# A nanobody at the strand edge of a TRAM domain-containing protein

The target was a bacterial TRAM domain-containing protein, or possibly one domain of it: MLRAVPHSARHDLILTLKSTGLRESIRLVGQRIDAFAHLRKLMGQPIHTLTQGKENTVLGFDGPTVLVATAKAPWGEPVEVADVQAALDRLSAGEEVEVTVESLGHRSAFVGAMLAQVPGAVVSKTRPRKVRIA

The starting binder was a nanobody: QVQLQESGGGLVQAGGSLRLSCAASGSTFSISNMGWYRQAPGKQREFVAISRPGGTFYAGSVKGRFTISRDNAKNTVYLQMNSLEPEDTAVYYCNVLDGGDNYWGQGTQVTVSA

Residues are numbered sequentially along each chain, not by an antibody scheme. All structures and binding effects described here were predicted by a model, and none is an experimental finding.

The site comprised a target strand carrying Leu59, Gly60, Phe61 and Asp62, with Arg40 on a nearby helix and Pro74 and Trp75 in a loop. In the binder's third complementarity-determining region (CDR3), Leu97 rested against target Leu59, and Gly100 formed a backbone-to-backbone hydrogen bond with target Phe61. Target Arg40 made a hydrogen bond to the backbone of binder Gly99 and a salt bridge to binder Asp101.

In CDR2, Arg52 lay against target Leu59 and hydrogen-bonded to the backbone of target Pro74, which binder Phe57 also touched. The binder's framework residue Phe47 met target Trp75.

## CDR3 between the target's Arg40 and Leu59

The first design changed binder aspartate 101 to histidine, and it scored far below the start. The model could no longer place the binder with confidence. Histidine is mostly uncharged and would be a poor salt-bridge partner for target Arg40, so the starting arrangement probably depended on that charge pair.

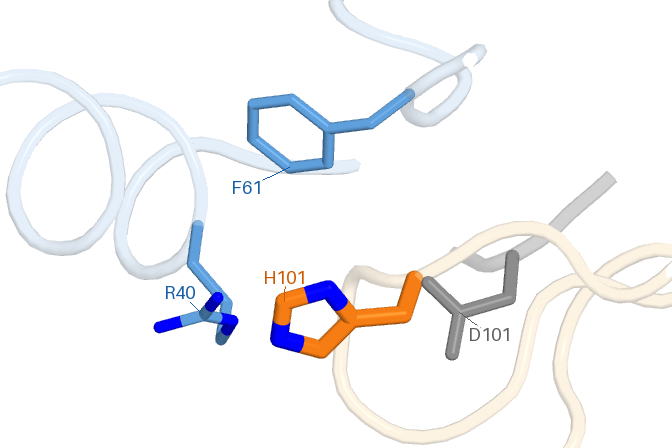
Binder aspartate 101 to histidine near target Arg40 and Phe61, with the old side chain in gray, the new one in orange and target residues in blue. These views use one predicted model apiece and draw its polar contacts as dashes; the discussion ignores those that don't recur across predictions.

Changing binder leucine 97 to glycine, glycine 99 to glutamate and asparagine 102 to serine made binding far less likely than at the start, by the model. No reliable complex emerged. Asn102 had only grazed target Phe61, Asp62 and Leu67, whereas Leu97 had covered target Leu59. Losing that hydrophobic side chain was a plausible cause, although it was not tested alone.

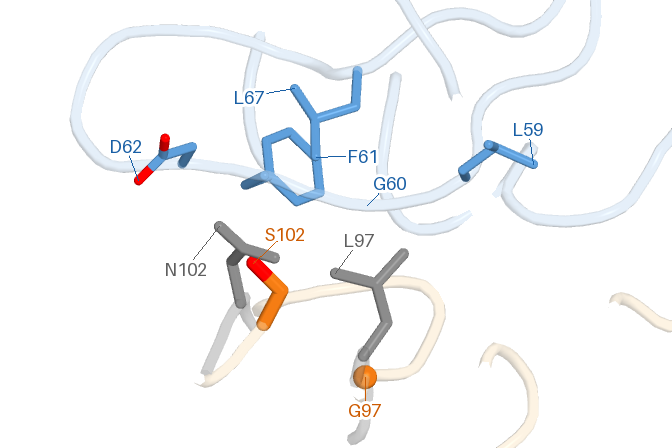
Binder asparagine 102 to serine and leucine 97 to glycine, laid onto the earlier pose beside target Leu59, Gly60, Phe61, Asp62 and Leu67.

With binder leucine 97 changed to isoleucine, the design scored above the start. Ile97 kept the contact with target Leu59 and also reached Gly60. Isoleucine branches closer to its backbone than leucine, which may have suited the shallow surface over a glycine. This became the best design so far.

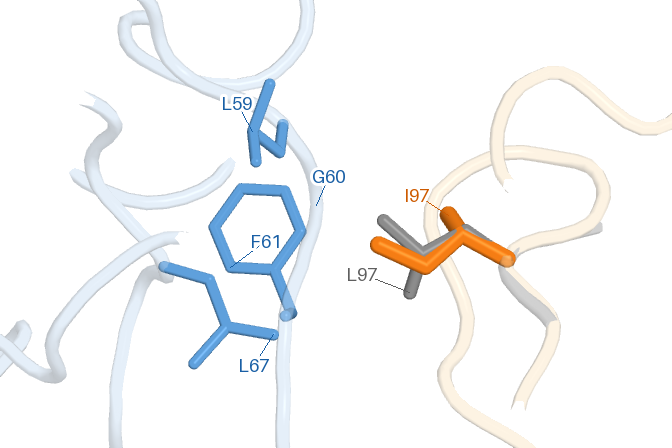
Binder leucine 97 to isoleucine, with target Leu59, Gly60, Phe61 and Leu67.

A change of binder asparagine 102 to proline scored far below the best design so far. In the Ile97 design, Asn102 had made a backbone hydrogen bond with target Phe61 and rested against Asp62 and Leu67; with proline, the binder's placement became uncertain. Proline lacks an amide hydrogen and restricts the backbone, and either feature could have prevented pairing with the strand.

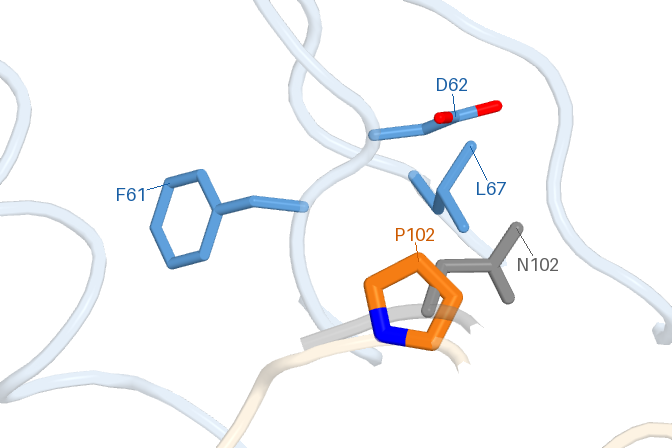
Binder asparagine 102 to proline, with target Phe61, Asp62 and Leu67.

The next design changed binder phenylalanine 57 to leucine, isoleucine 97 to valine and glycine 99 to threonine, and the model judged it far less likely to bind than the Ile97 design. The old residues had engaged the target at Pro74, at Leu59 and Gly60, and at Arg40, respectively. Trimming the hydrophobic side chains may have loosened the fit, but without a dependable structure or separate tests, no single change could be blamed.

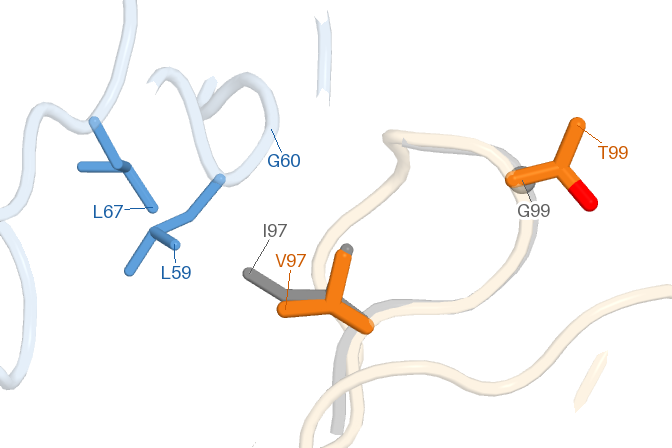
Binder isoleucine 97 to valine and glycine 99 to threonine, laid onto the earlier pose near target Leu59, Gly60 and Leu67.

Changing only binder glycine 99 to glutamate scored about level with the best design so far. Either residue hydrogen-bonded to target Arg40 through its backbone, so the acidic side chain apparently added little in this arrangement. The change was not kept.

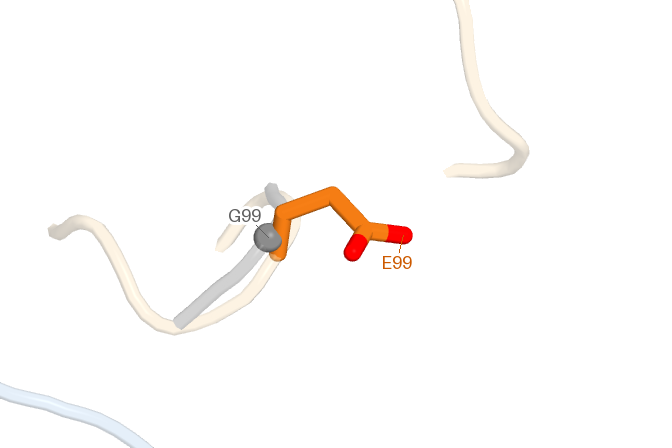
Binder glycine 99 to glutamate, with no target residue close enough to be drawn.

## The backbone around target Phe61

Binder asparagine 102 to serine, also made alone, scored above the Ile97 design. Ser102 preserved the backbone bond with target Phe61 and the contact with Asp62 but gave up Leu67, while binder Trp104 gained a hydrogen bond to target Asp62. The shorter side chain may have let the end of CDR3 settle differently against the strand. Serine was carried forward. Since neither Glu99 nor Ser102 had done harm alone, Gly97 became the likeliest culprit in the earlier design that combined them.

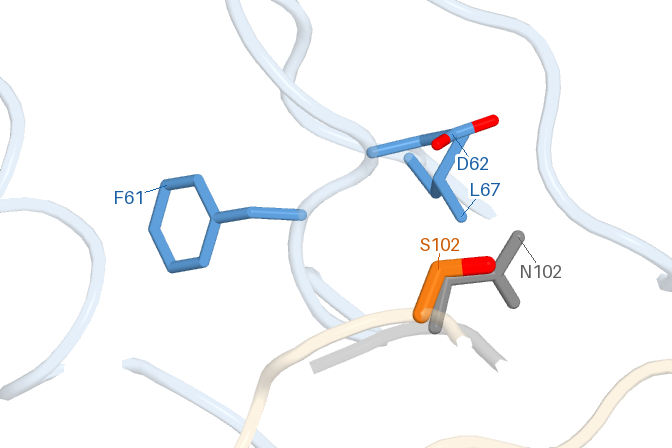
Binder asparagine 102 to serine, with target Phe61, Asp62 and Leu67.

Binder aspartate 98 to glycine, glycine 99 to glutamate and serine 102 to threonine together gave a design more likely to bind, by the model, than the best design so far. Asp98 had made no lasting contact, but Gly98 paired its backbone with that of target Phe61. Glu99 now lay against target Arg40 and Met43. Thr102 kept serine's contacts and added a hydrogen bond to the Phe61 backbone, presumably through its hydroxyl.

Elsewhere, binder Asn33 in CDR1 came to touch target Leu59 and bond to its backbone, and binder Ile97 reached target Leu67. In exchange, the binder lost the Gly100 bond to target Phe61, the Asp101 salt bridge to target Arg40 and the Trp104 bond to target Asp62. The loop appeared to have reseated itself along the strand. No one change could take the credit, and all three were kept.

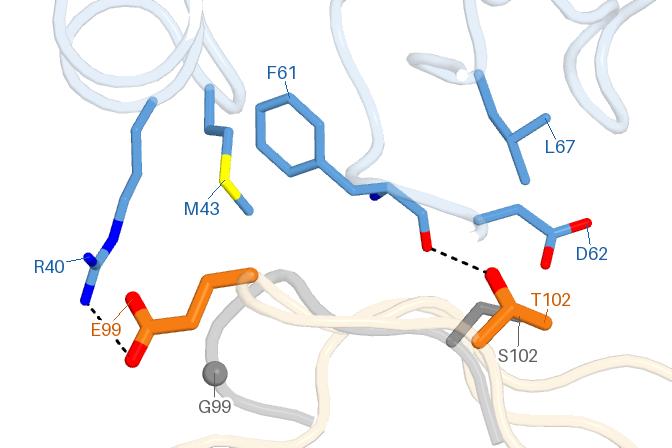
Binder serine 102 to threonine and glycine 99 to glutamate, with target Arg40, Met43, Phe61, Asp62 and Leu67.

A design changing binder glycine 98 to histidine, glutamate 99 to phenylalanine and aspartate 101 to threonine scored below the best design so far. Neither His98 nor Phe99 held a steady contact. Asp101 had bonded to the backbone of target Gly63, whereas Thr101 only brushed Phe61. Binder Asn33 left target Leu59, binder Ile97 left target Gly60, and the older bonds from binder Gly100 and Trp104 returned. The bulky rings may have pushed the loop back toward its former seating.

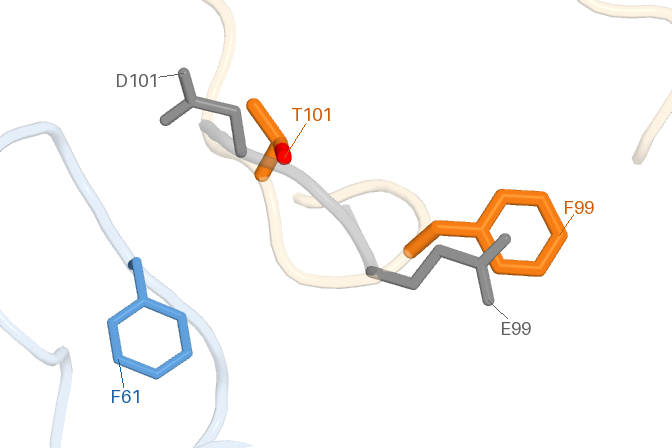
Binder glutamate 99 to phenylalanine and aspartate 101 to threonine near target Phe61, with the old binder laid onto the new pose.

When binder phenylalanine 57 was changed to tryptophan, glycine 98 to serine and glycine 100 to valine, the result scored above the best design so far. The contacts did not explain the gain: position 57 still met target Pro74, position 98 still paired with target Phe61, and position 100 still only skimmed it. A broader ring may have covered the proline better, or replacing glycines may have steadied the loop. All three changes were carried forward.

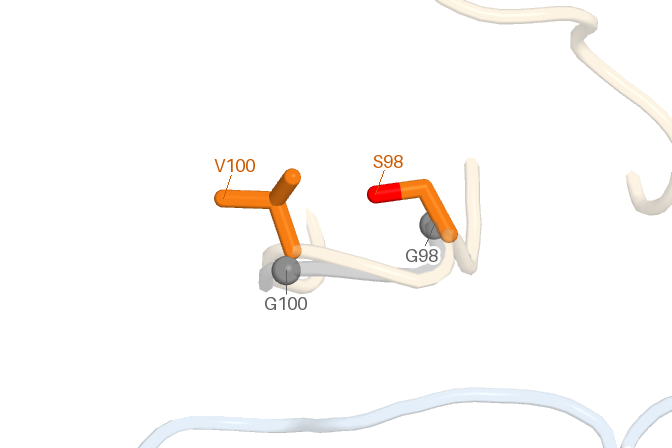
Binder glycine 98 to serine and glycine 100 to valine, with no target residue near enough to appear.

Changing binder serine 98 to valine made the design far less likely to bind, by the model, than the best design so far. Position 98 lost its backbone bond with target Phe61, and binder Val100 took over that pairing while leaning on target Arg40 and Met43. Binder Asn33 let go of target Leu59, and binder Ile97 lost target Leu67. Valine's branching next to the backbone may have forced the loop to slip along the strand.

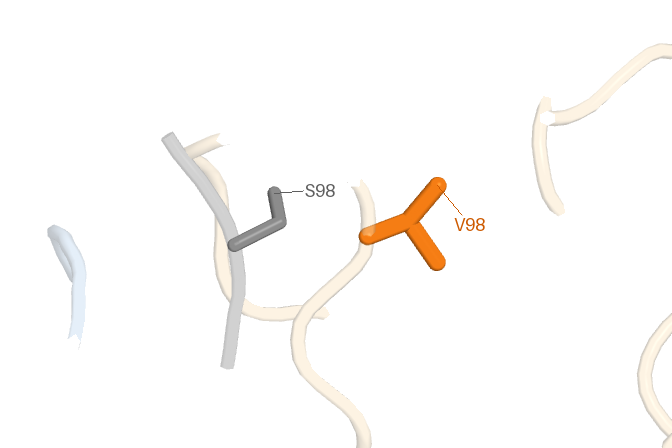
Binder serine 98 to valine, with no target residue within drawing range.

## The binder's polar side chains

Binder arginine 52 to threonine, glutamate 99 to aspartate and threonine 102 to serine together scored below the best design so far. Thr52 hardly reached target Leu59 and lacked arginine's hydrogen bond to the Pro74 backbone. Asp99 stayed against target Arg40 and Met43, adding a bond from its backbone to Arg40, and Ser102 kept threonine's contacts. Losing arginine's long reach was thus the most visible cost, though not an isolated one.

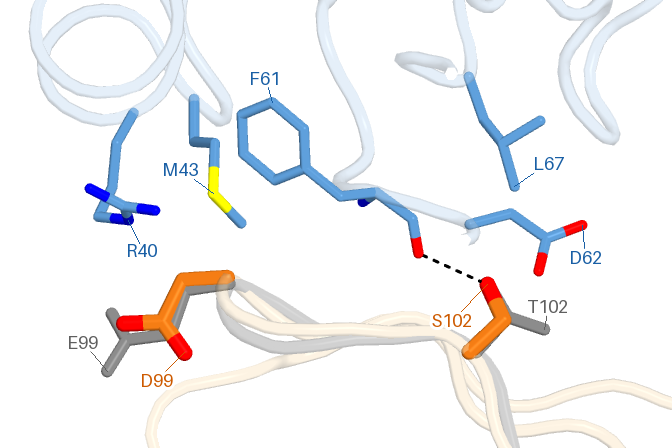
Binder threonine 102 to serine and glutamate 99 to aspartate, with target Arg40, Met43, Phe61, Asp62 and Leu67.

Another design changed binder glutamate 99 to aspartate, aspartate 101 to glutamate and threonine 102 to asparagine; it scored far below the best design so far. Asp99 behaved as in the previous design. Glu101 remained near the like charge of target Asp62 but lost the bond to Gly63. Asn102 kept its backbone pairing and touched target Leu67, yet lacked threonine's extra bond to Phe61. These losses may have added up, and Asp99, present in both lower-scoring designs, could not be cleared.

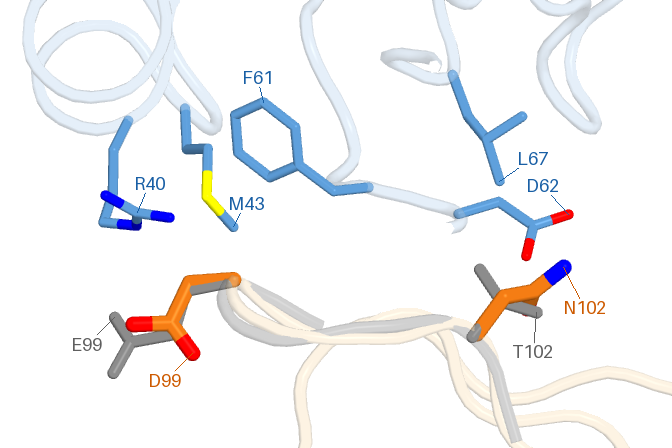
Binder threonine 102 to asparagine and glutamate 99 to aspartate, with target Arg40, Met43, Phe61, Asp62 and Leu67.

With binder aspartate 101 changed to glycine, the design was about as likely to bind, by the model, as the best design so far. Glycine made only glancing contact with target Phe61, giving up both the bond to Gly63 and the probable repulsion from Asp62. Those effects may have cancelled, and there was no longer a salt bridge to lose. Asp101 stayed.

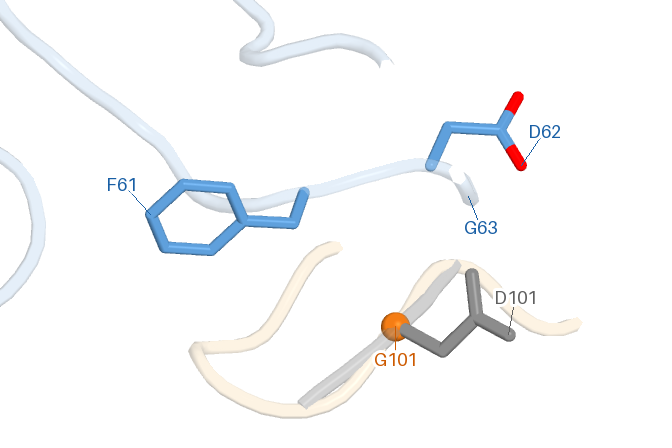
Binder aspartate 101 to glycine, with target Phe61, Asp62 and Gly63.

## Binder positions 97 and 98 along the strand

Binder isoleucine 97 to valine scored below the best design so far. Valine touched the same target residues, Leu59, Gly60 and Leu67, so no lost partner accounted for the drop. With one carbon fewer, it probably filled the hydrophobic patch less completely, and isoleucine was retained.

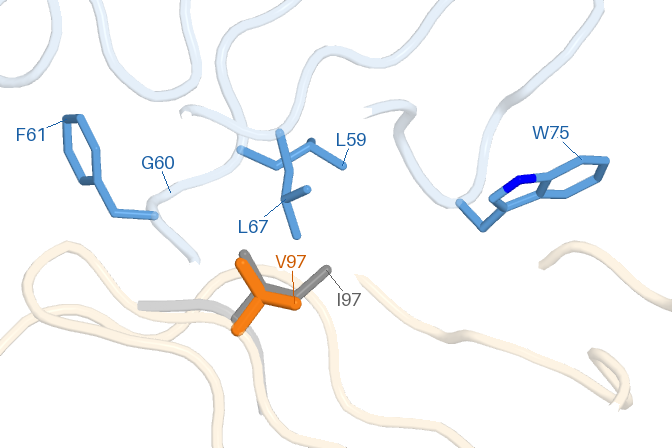
Binder isoleucine 97 to valine, with target Leu59, Gly60, Phe61, Leu67 and Trp75.

Changing binder serine 98 to leucine left the design less likely to bind, by the model, than the best design so far. The backbone bond with target Phe61 survived, leaving the drop unexplained by contacts. A large hydrophobic side chain with no target surface to cover may have been a poor fit for this part of the loop.

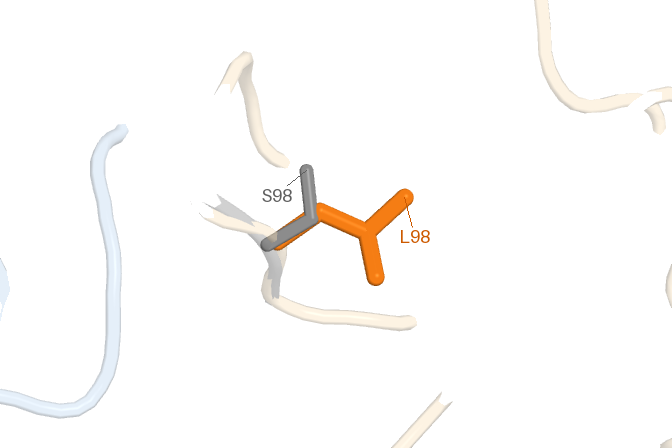
Binder serine 98 to leucine, with no target residue close enough to show.

A design changing binder serine 98 to aspartate scored about the same as the best design so far. It too kept the backbone bond with target Phe61, suggesting that small polar side chains suited this position. Because aspartate had made no steady contact here earlier, the pairing probably also depended on the rest of the loop. Serine remained.

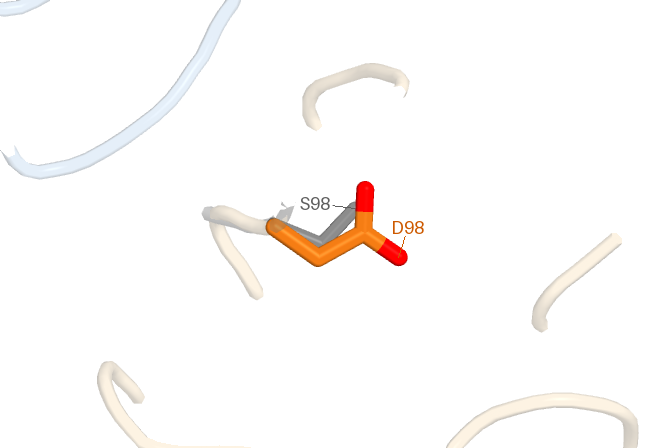
Binder serine 98 to aspartate, with no target residue near enough to be drawn.

## The interface as a whole

The best design overall carried Trp57, Ile97, Ser98, Glu99, Val100 and Thr102. It scored far above the start, and its interface was predicted with confidence.

Its sequence was: QVQLQESGGGLVQAGGSLRLSCAASGSTFSISNMGWYRQAPGKQREFVAISRPGGTWYAGSVKGRFTISRDNAKNTVYLQMNSLEPEDTAVYYCNVISEVDTYWGQGTQVTVSA

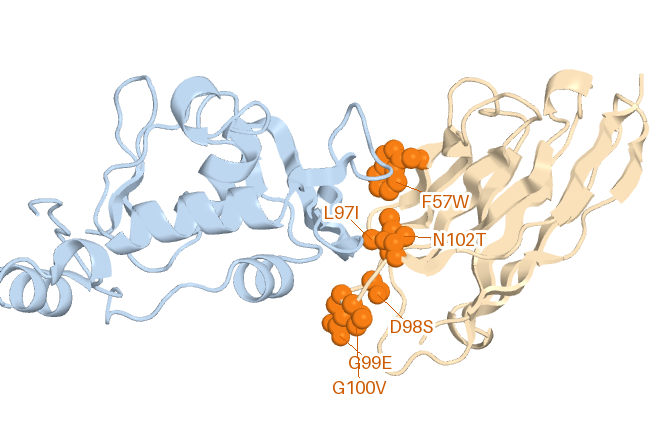
The whole final complex, with the target in pale blue, the binder in pale orange and side chains that differ from the start as orange spheres.

The predictions favored a CDR3 that paired its backbone with target Phe61 through binder positions 98 and 102. Position 98 suited a small or compact polar residue, and position 102 a short hydroxyl side chain. Isoleucine did best at binder position 97, covering target Leu59, Gly60 and Leu67, while binder Glu99 lay along target Arg40 and Met43. Binder Asp101 seemed important while it formed a salt bridge, but could give way to glycine once the loop had shifted.

Around that core, the favored design held target Leu59 with Asn33 and Arg52, target Pro74 with Arg52 and the aromatic Trp57, and target Trp75 with the hydrophobic Phe47 and Ile50, although none of these binder positions was varied alone. The predictions argued against proline at 102, valine or leucine at 98 and a smaller side chain at 97. Less directly, they also argued against shortening Arg52 or placing bulky rings at 98 and 99.